# Mutations in a minibinder against a Neisseria DUF306 protein

The starting design is a 70-residue minibinder that rests its second and third helices against a DUF306 domain-containing protein from Neisseria. All structures and binding effects described here are computed, not measured.

Target: MKTWIALSASTLVLMTGCFASPAKPQPEAVKPQAEQPAPSGVTLKRVWMLSGLEGFTRQQLVAARAEMDLRTLPRVNAYMGCNRLMLSAGSVTDEKISFGNVASTRMYCDKNMALEQAFAERIAGTFTYRIEGHKLVLRDASGREMHFVAQDWD

Starting design: GKKEEAAKLIIKAAEKLLKEPQPNANNIRFVLLEIKEMIDEVDNEYAKKLKKLYKKLKKLEKEAERREAQ

This is the structural model for those sequences.
Amino acid sequence: MKTWIALSASTLVLMTGCFASPAKPQPEAVKPQAEQPAPSGVTLKRVWMLSGLEGFTRQQLVAARAEMDLRTLPRVNAYMGCNRLMLSAGSVTDEKISFGNVASTRMYCDKNMALEQAFAERIAGTFTYRIEGHKLVLRDASGREMHFVAQDWD
Amino acid sequence: GKKEEAAKLIIKAAEKLLKEPQPNANNIRFVLLEIKEMIDEVDNEYAKKLKKLYKKLKKLEKEAERREAQ
Repeated sequence: MKTWIALSASTLVLMTGCFASPAKPQPEAVKPQAEQPAPSGVTLKRVWMLSGLEGFTRQQLVAARAEMDLRTLPRVNAYMGCNRLMLSAGSVTDEKISFGNVASTRMYCDKNMALEQAFAERIAGTFTYRIEGHKLVLRDASGREMHFVAQDWD
Repeated sequence: GKKEEAAKLIIKAAEKLLKEPQPNANNIRFVLLEIKEMIDEVDNEYAKKLKKLYKKLKKLEKEAERREAQ
């Protein structure tokens, strides 16, 4: 008198098989996109001092204390000697980064307005990037480059 | 070569700033940036010397900034 056993055996096998097996495909799909710890990805999230921009001498960039802060991607803060600049990274891969339009406070400054405007015009868009030790280079589709040096030592 | 010559010039510039009575903060910051830009391109002996100079210049920069803020 064991009529329940045949009923439960068939349903148990199918349910446990399906429940245990599907786990393999899910871990891959849920994983973060650019969170894979590439060496260059870790070093990208630093404060970068602007060391080269067409139209400006390095001395001018140093005097303005020009920098771009990538520590809080996708939010980006920058300073070119006048206003605090805010922008967002649109996408970040291990080879490319894009930035949206710059928002800023609207202070008038006798110095560095030209630098700030030039940076805001140049930074919007998509770049390939490379990191070599303490140096970052952004290159746009035209082949124009912006050069940076890490503010921190390590 | 050109890398060795550039490193010697940066070392000379750093040593000059360390001897100045009241060096300008922007001049110190310029040399600090030059050291960081070249540190990965020189051999180990130059890299060690440049790192030592960098530490001395960072102290000097802080002193210059305090002086210039007054």

On binder helix 2, L33, K36 and E37 gather around target V149, while E34 and E37 form salt bridges with target R58. In the following loop, D40 hydrogen-bonds to target H134. Helix 3 sets K51 and Y54 against target W153 and pairs E65 with target R65. Each step mutates the parent, meaning the best binder so far.

Step 1. With D40R and K51L, predicted affinity falls sharply, and the parent is kept. D40 had hydrogen-bonded to target H134, and K51 had lain against target W153. The variant cannot be placed reliably on the target, so its contacts are unknown and neither mutation can be singled out.

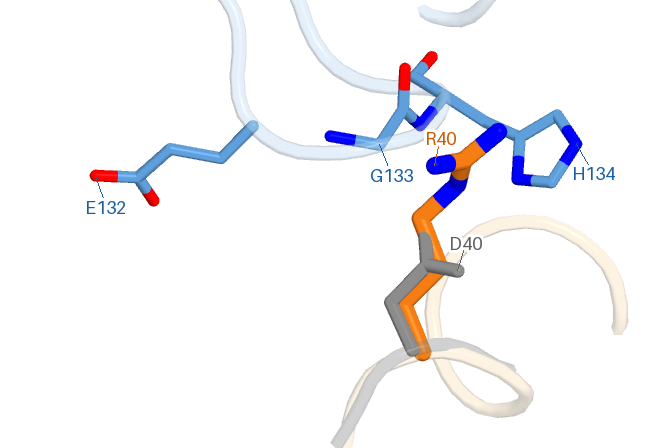
D40R laid onto the parent's pose near target E132, G133 and H134, with the old side chain gray, the new one orange and target residues blue. Each close-up shows one of several predicted models, with close polar atoms joined by dashes; the discussion ignores those that don't recur across predictions.

Step 2. L33Y comes out ahead in the prediction and becomes the parent. Leucine on helix 2 touched target S51, R58 and V149, whereas tyrosine meets M49, S51 and V62. The larger ring probably covers this partly hydrophobic patch better. Binder R29 also reaches target V62, and N26 and E37 gain hydrogen bonds to target R65 and S51, respectively.

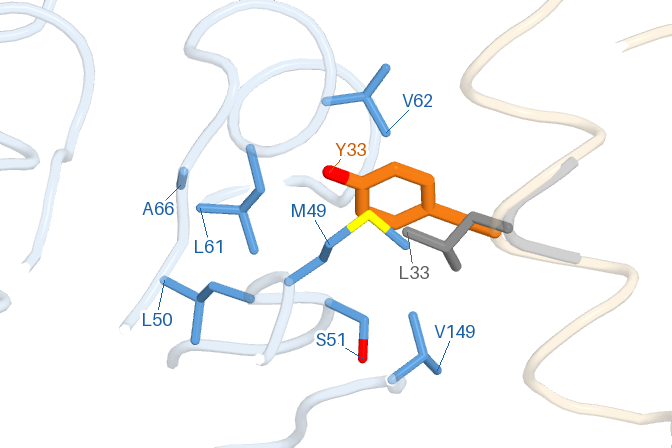
L33Y beside target M49, S51, V62 and V149.

Step 3. I28V and F30A, both on helix 2, are computed to be favorable and are carried forward. Neither residue at 28 makes lasting contact with the target. F30 lay against target R58 and Q59, while alanine only grazes V62, and binder E34 loses its salt bridge to target R58. These reduced contacts do not explain the gain.

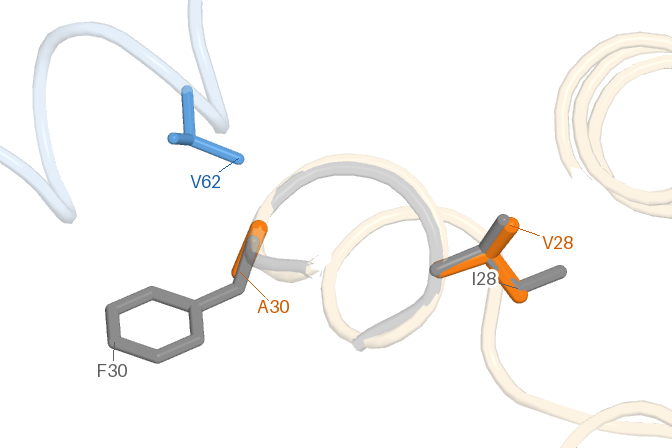
F30A and I28V with target V62, the old binder laid onto the new pose.

Step 4. Y33L comes out far behind in the prediction, so tyrosine stays. In this parent, Y33 spans target M49, L50, S51, R58, V62 and V149 and hydrogen-bonds to the L50 backbone. Leucine reaches only S51 and R58. Together with step 2, this suggests that the site suits a broad ring bearing a hydrogen-bond donor.

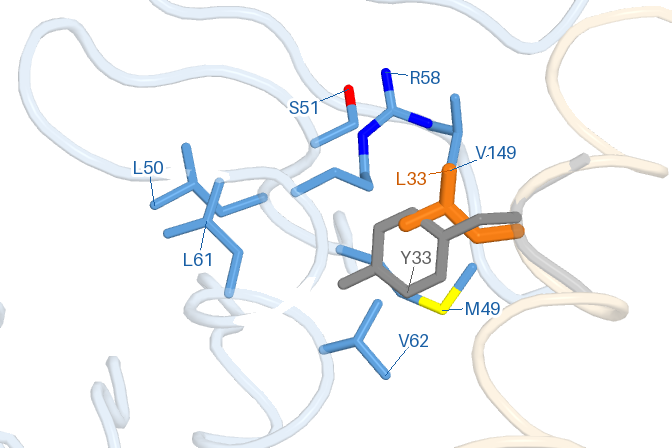
Y33L among target M49, L50, S51, R58 and V62.

Step 5. With K36M and K52P, predicted affinity rises, giving a new parent. Methionine gives up lysine's hydrogen bonds to the target backbone but still packs against target H134, V149 and W153. It also removes a positive charge near target R46, which may relieve repulsion. On helix 3, binder L50 now meets target W153, and K51 pairs with target D154. Position 52 stays off the interface, but proline could reshape the helix, so the credit cannot be assigned.

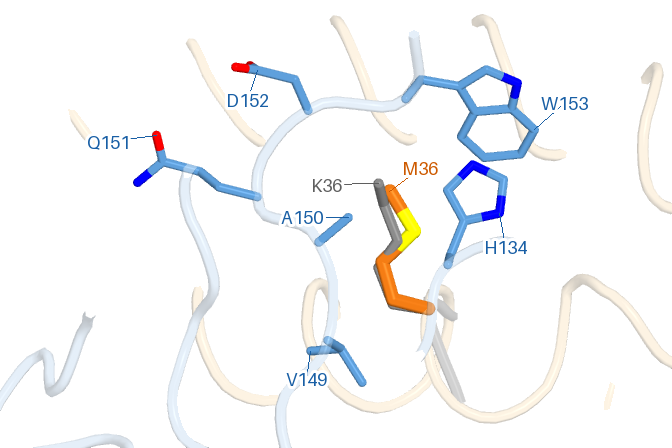
K36M beside target H134, V149, A150, D152 and W153.

Step 6. E61G leaves predicted affinity about level and is not adopted. The helix 3 glutamate only brushed target R65, and glycine makes no stable contact, so there is apparently little to lose.

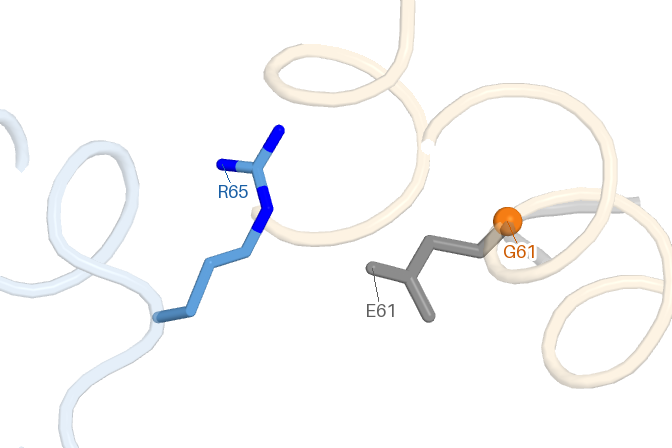
E61G near target R65.

Step 7. R29E with D40N is computed to be strongly unfavorable, and the parent stands. R29 on helix 2 had rested on target V62 and R65 and formed a salt bridge with E67, while D40 had bonded to target H134. Glutamate might be repelled by E67, but the variant has no dependable pose, and the loop mutation may also contribute.

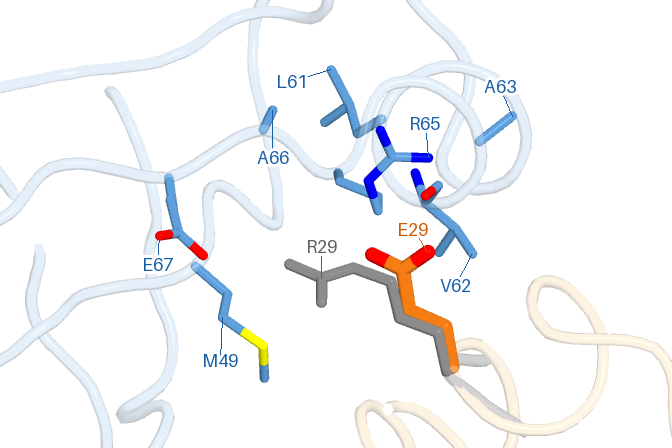
R29E laid onto the parent's pose near target V62, R65 and E67.

Step 8. M36F and E37Q together fall far behind in the prediction and are dropped. M36 had fitted against target H134, V149 and W153, and E37 had paired with target R58. A rigid ring may fit poorly at 36, although no trustworthy bound structure emerges to show this.

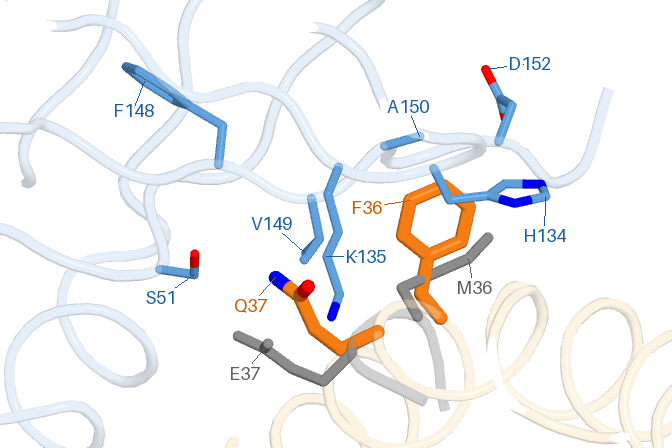
M36F and E37Q laid onto the parent's pose near target H134, K135 and V149.

Step 9. Y33W and K58I are computed to be roughly neutral, leaving the parent in place. Tryptophan retains contact with target M49, S51 and V62 and the hydrogen bond to the L50 backbone, consistent with one aromatic donor replacing another. On helix 3, K58's salt bridge to target D152 gives way to a glancing contact with Q151.

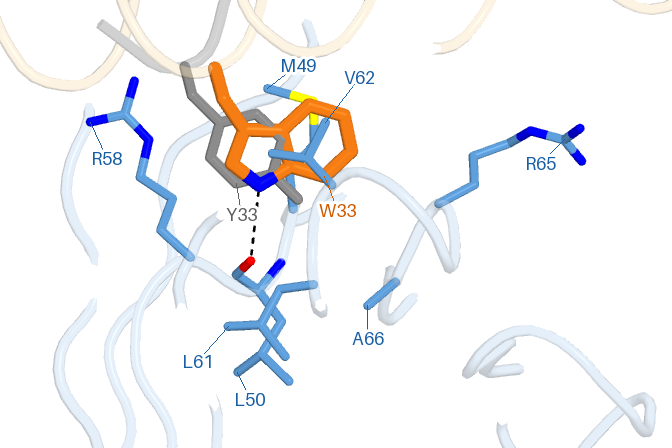
Y33W beside target M49, L50, V62 and R65.

Step 10. L50F and E65V, on helix 3, draw level in the prediction and are not kept. Phenylalanine leans on target W153 as leucine did. Valine still touches target R65 but cannot form a salt bridge; binder E61 makes one instead, which may compensate.

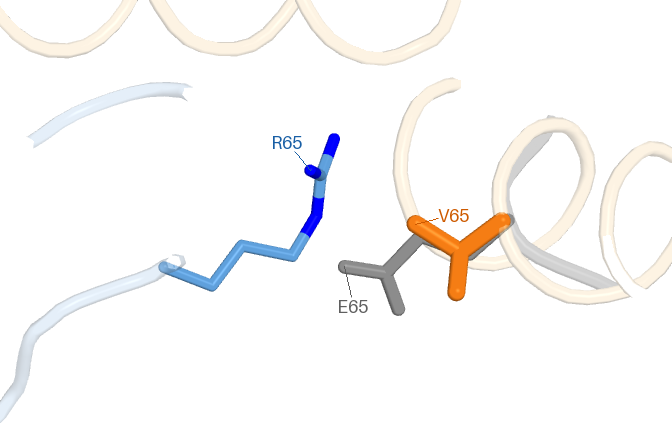
E65V next to target R65.

Step 11. With E65S, predicted affinity hardly moves, and the parent is retained. Serine replaces the salt bridge to target R65 with a hydrogen bond, and binder E61 again pairs with that arginine. The charge at 65 therefore seems dispensable, at least with E61 nearby.

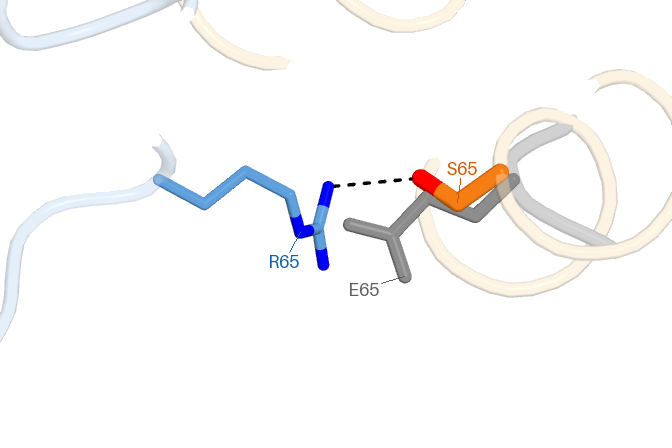
E65S next to target R65.

Step 12. Y33W with E37M comes out behind in the prediction and is set aside. This time tryptophan lacks the hydrogen bond to target L50 and the packing against M49. Methionine keeps position 37's contacts with target K135 and V149 but loses the salt bridge to R58. Since Y33W is tolerated in step 9, the cost may lie in E37M or in the combination.

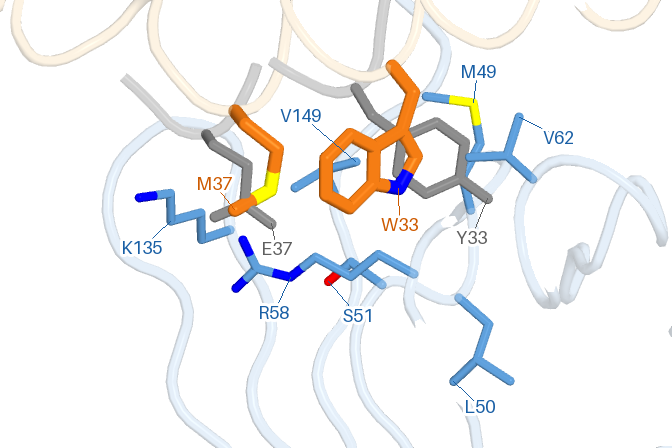
Y33W and E37M with target M49, L50, R58, K135 and V149.

Step 13. With D40M and Y54F, predicted affinity falls steeply, and neither is kept. D40 had hydrogen-bonded to target H134, and Y54 on helix 3 to the backbone of target Q151. Both replacements remove polar groups, a plausible cause, but the variant's placement is too uncertain to confirm it.

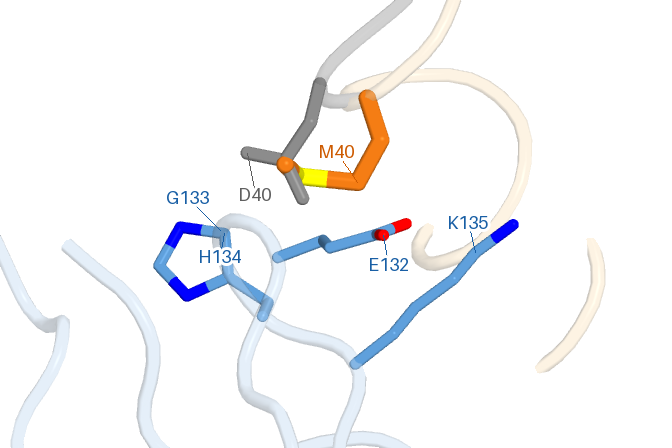
D40M near target G133, H134 and K135.

Step 14. I39L and D40S make little computed difference, so the parent remains. Leucine, at the end of helix 2, keeps contact with target W153 but leaves H134. Serine preserves a hydrogen bond to the H134 backbone and touches target K135. Aspartate thus appears replaceable, though the paired mutations in steps 1, 7 and 13 leave open what else fits.

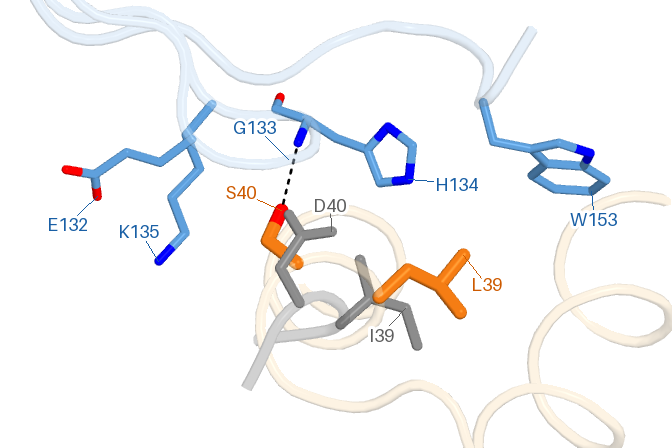
D40S and I39L with target H134, K135 and W153.

Step 15. M36I is computed to be highly unfavorable and is discarded. Isoleucine still meets target V149 and W153 but no longer reaches H134. Binder L50 and K51 also lose their links to target W153 and D154, respectively. A shorter side chain branched near the backbone probably cannot follow methionine's path.

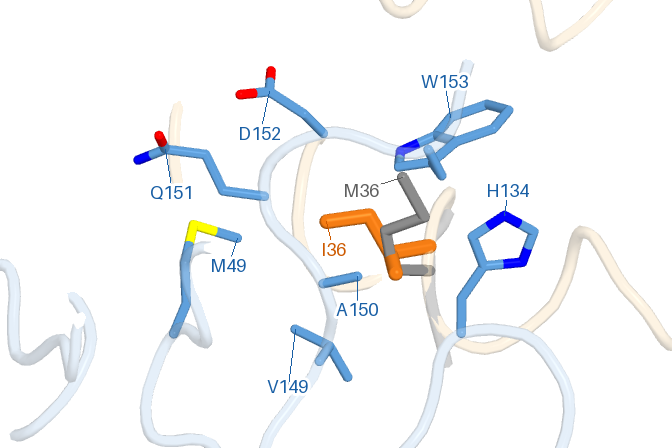
M36I among target H134, V149 and W153.

Step 16. E37R and K55L finish about even with the parent in the prediction and are not carried forward. Arginine turns the salt bridge with target R58 into a meeting of like charges, yet packs against it and keeps the backbone hydrogen bond to target K135. Binder E34 now pairs with R58, perhaps offsetting the reversal. On helix 3, K55L loses only a marginal contact with target D154.

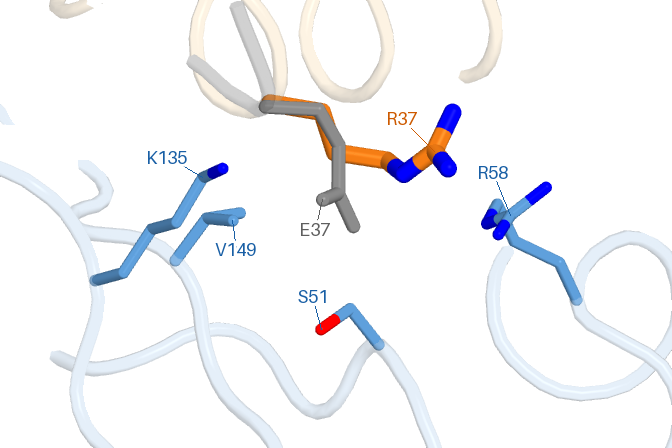
E37R beside target S51, R58, K135 and V149.

Step 17. With M36V, predicted affinity falls, so methionine stays. Like isoleucine, valine touches target V149 and W153 but misses H134, and the same helix 3 contacts disappear. This again points to reach and flexibility, although the contacts do not clearly explain why valine costs less.

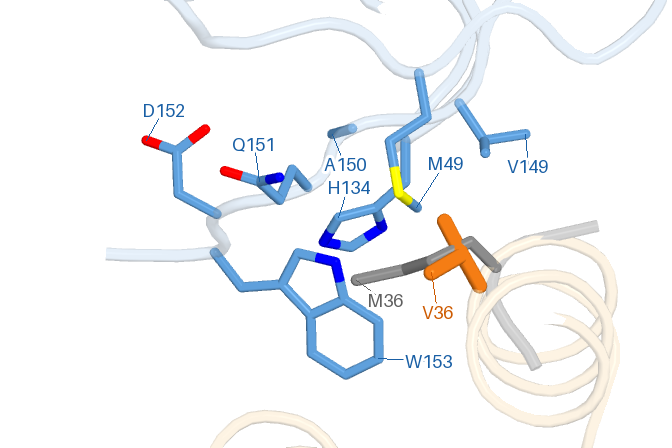
M36V among target H134, V149 and W153.

The best design is the parent from step 5, carrying I28V, F30A, L33Y, K36M and K52P. It comes out far ahead of the start in the prediction, with a confidently modelled interface.

Final design: GKKEEAAKLIIKAAEKLLKEPQPNANNVRAVLYEIMEMIDEVDNEYAKKLKPLYKKLKKLEKEAERREAQ

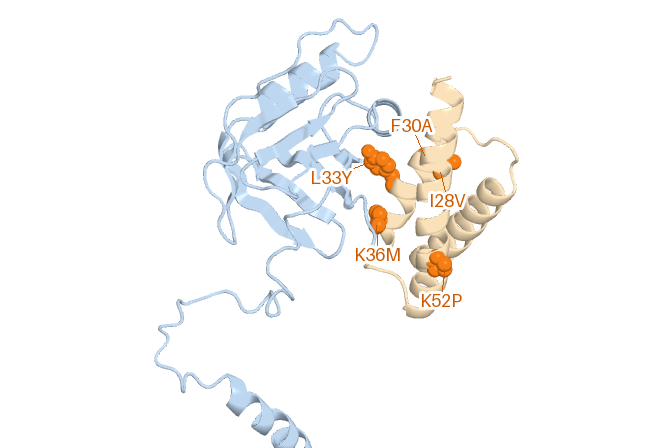
The final complex, with the target pale blue, the binder pale orange and side chains that differ from the start as orange spheres.

The predictions favor an interface built around binder positions 33 and 36. Position 33 suits an aromatic ring that covers target M49, S51 and V62 and donates a hydrogen bond to the L50 backbone: tyrosine, or in some settings tryptophan, rather than leucine. Position 36 suits a long, flexible, uncharged side chain such as methionine, spanning target H134, V149 and W153. Isoleucine and valine are best avoided there, and possibly phenylalanine.

Around this center, the favored design keeps R29 against target E67, D40 bonded to target H134 (serine appears to serve too), and Y54 bonded to target Q151, with I39, L50, K51 and Y54 surrounding target W153. Charge reversal at 29, bulky residues at 40 and loss of the hydroxyl at 54 all accompany large predicted losses, though each appears only alongside another mutation. The predictions are more tolerant at binder positions 55, 58, 61 and 65, where individual charges seem replaceable.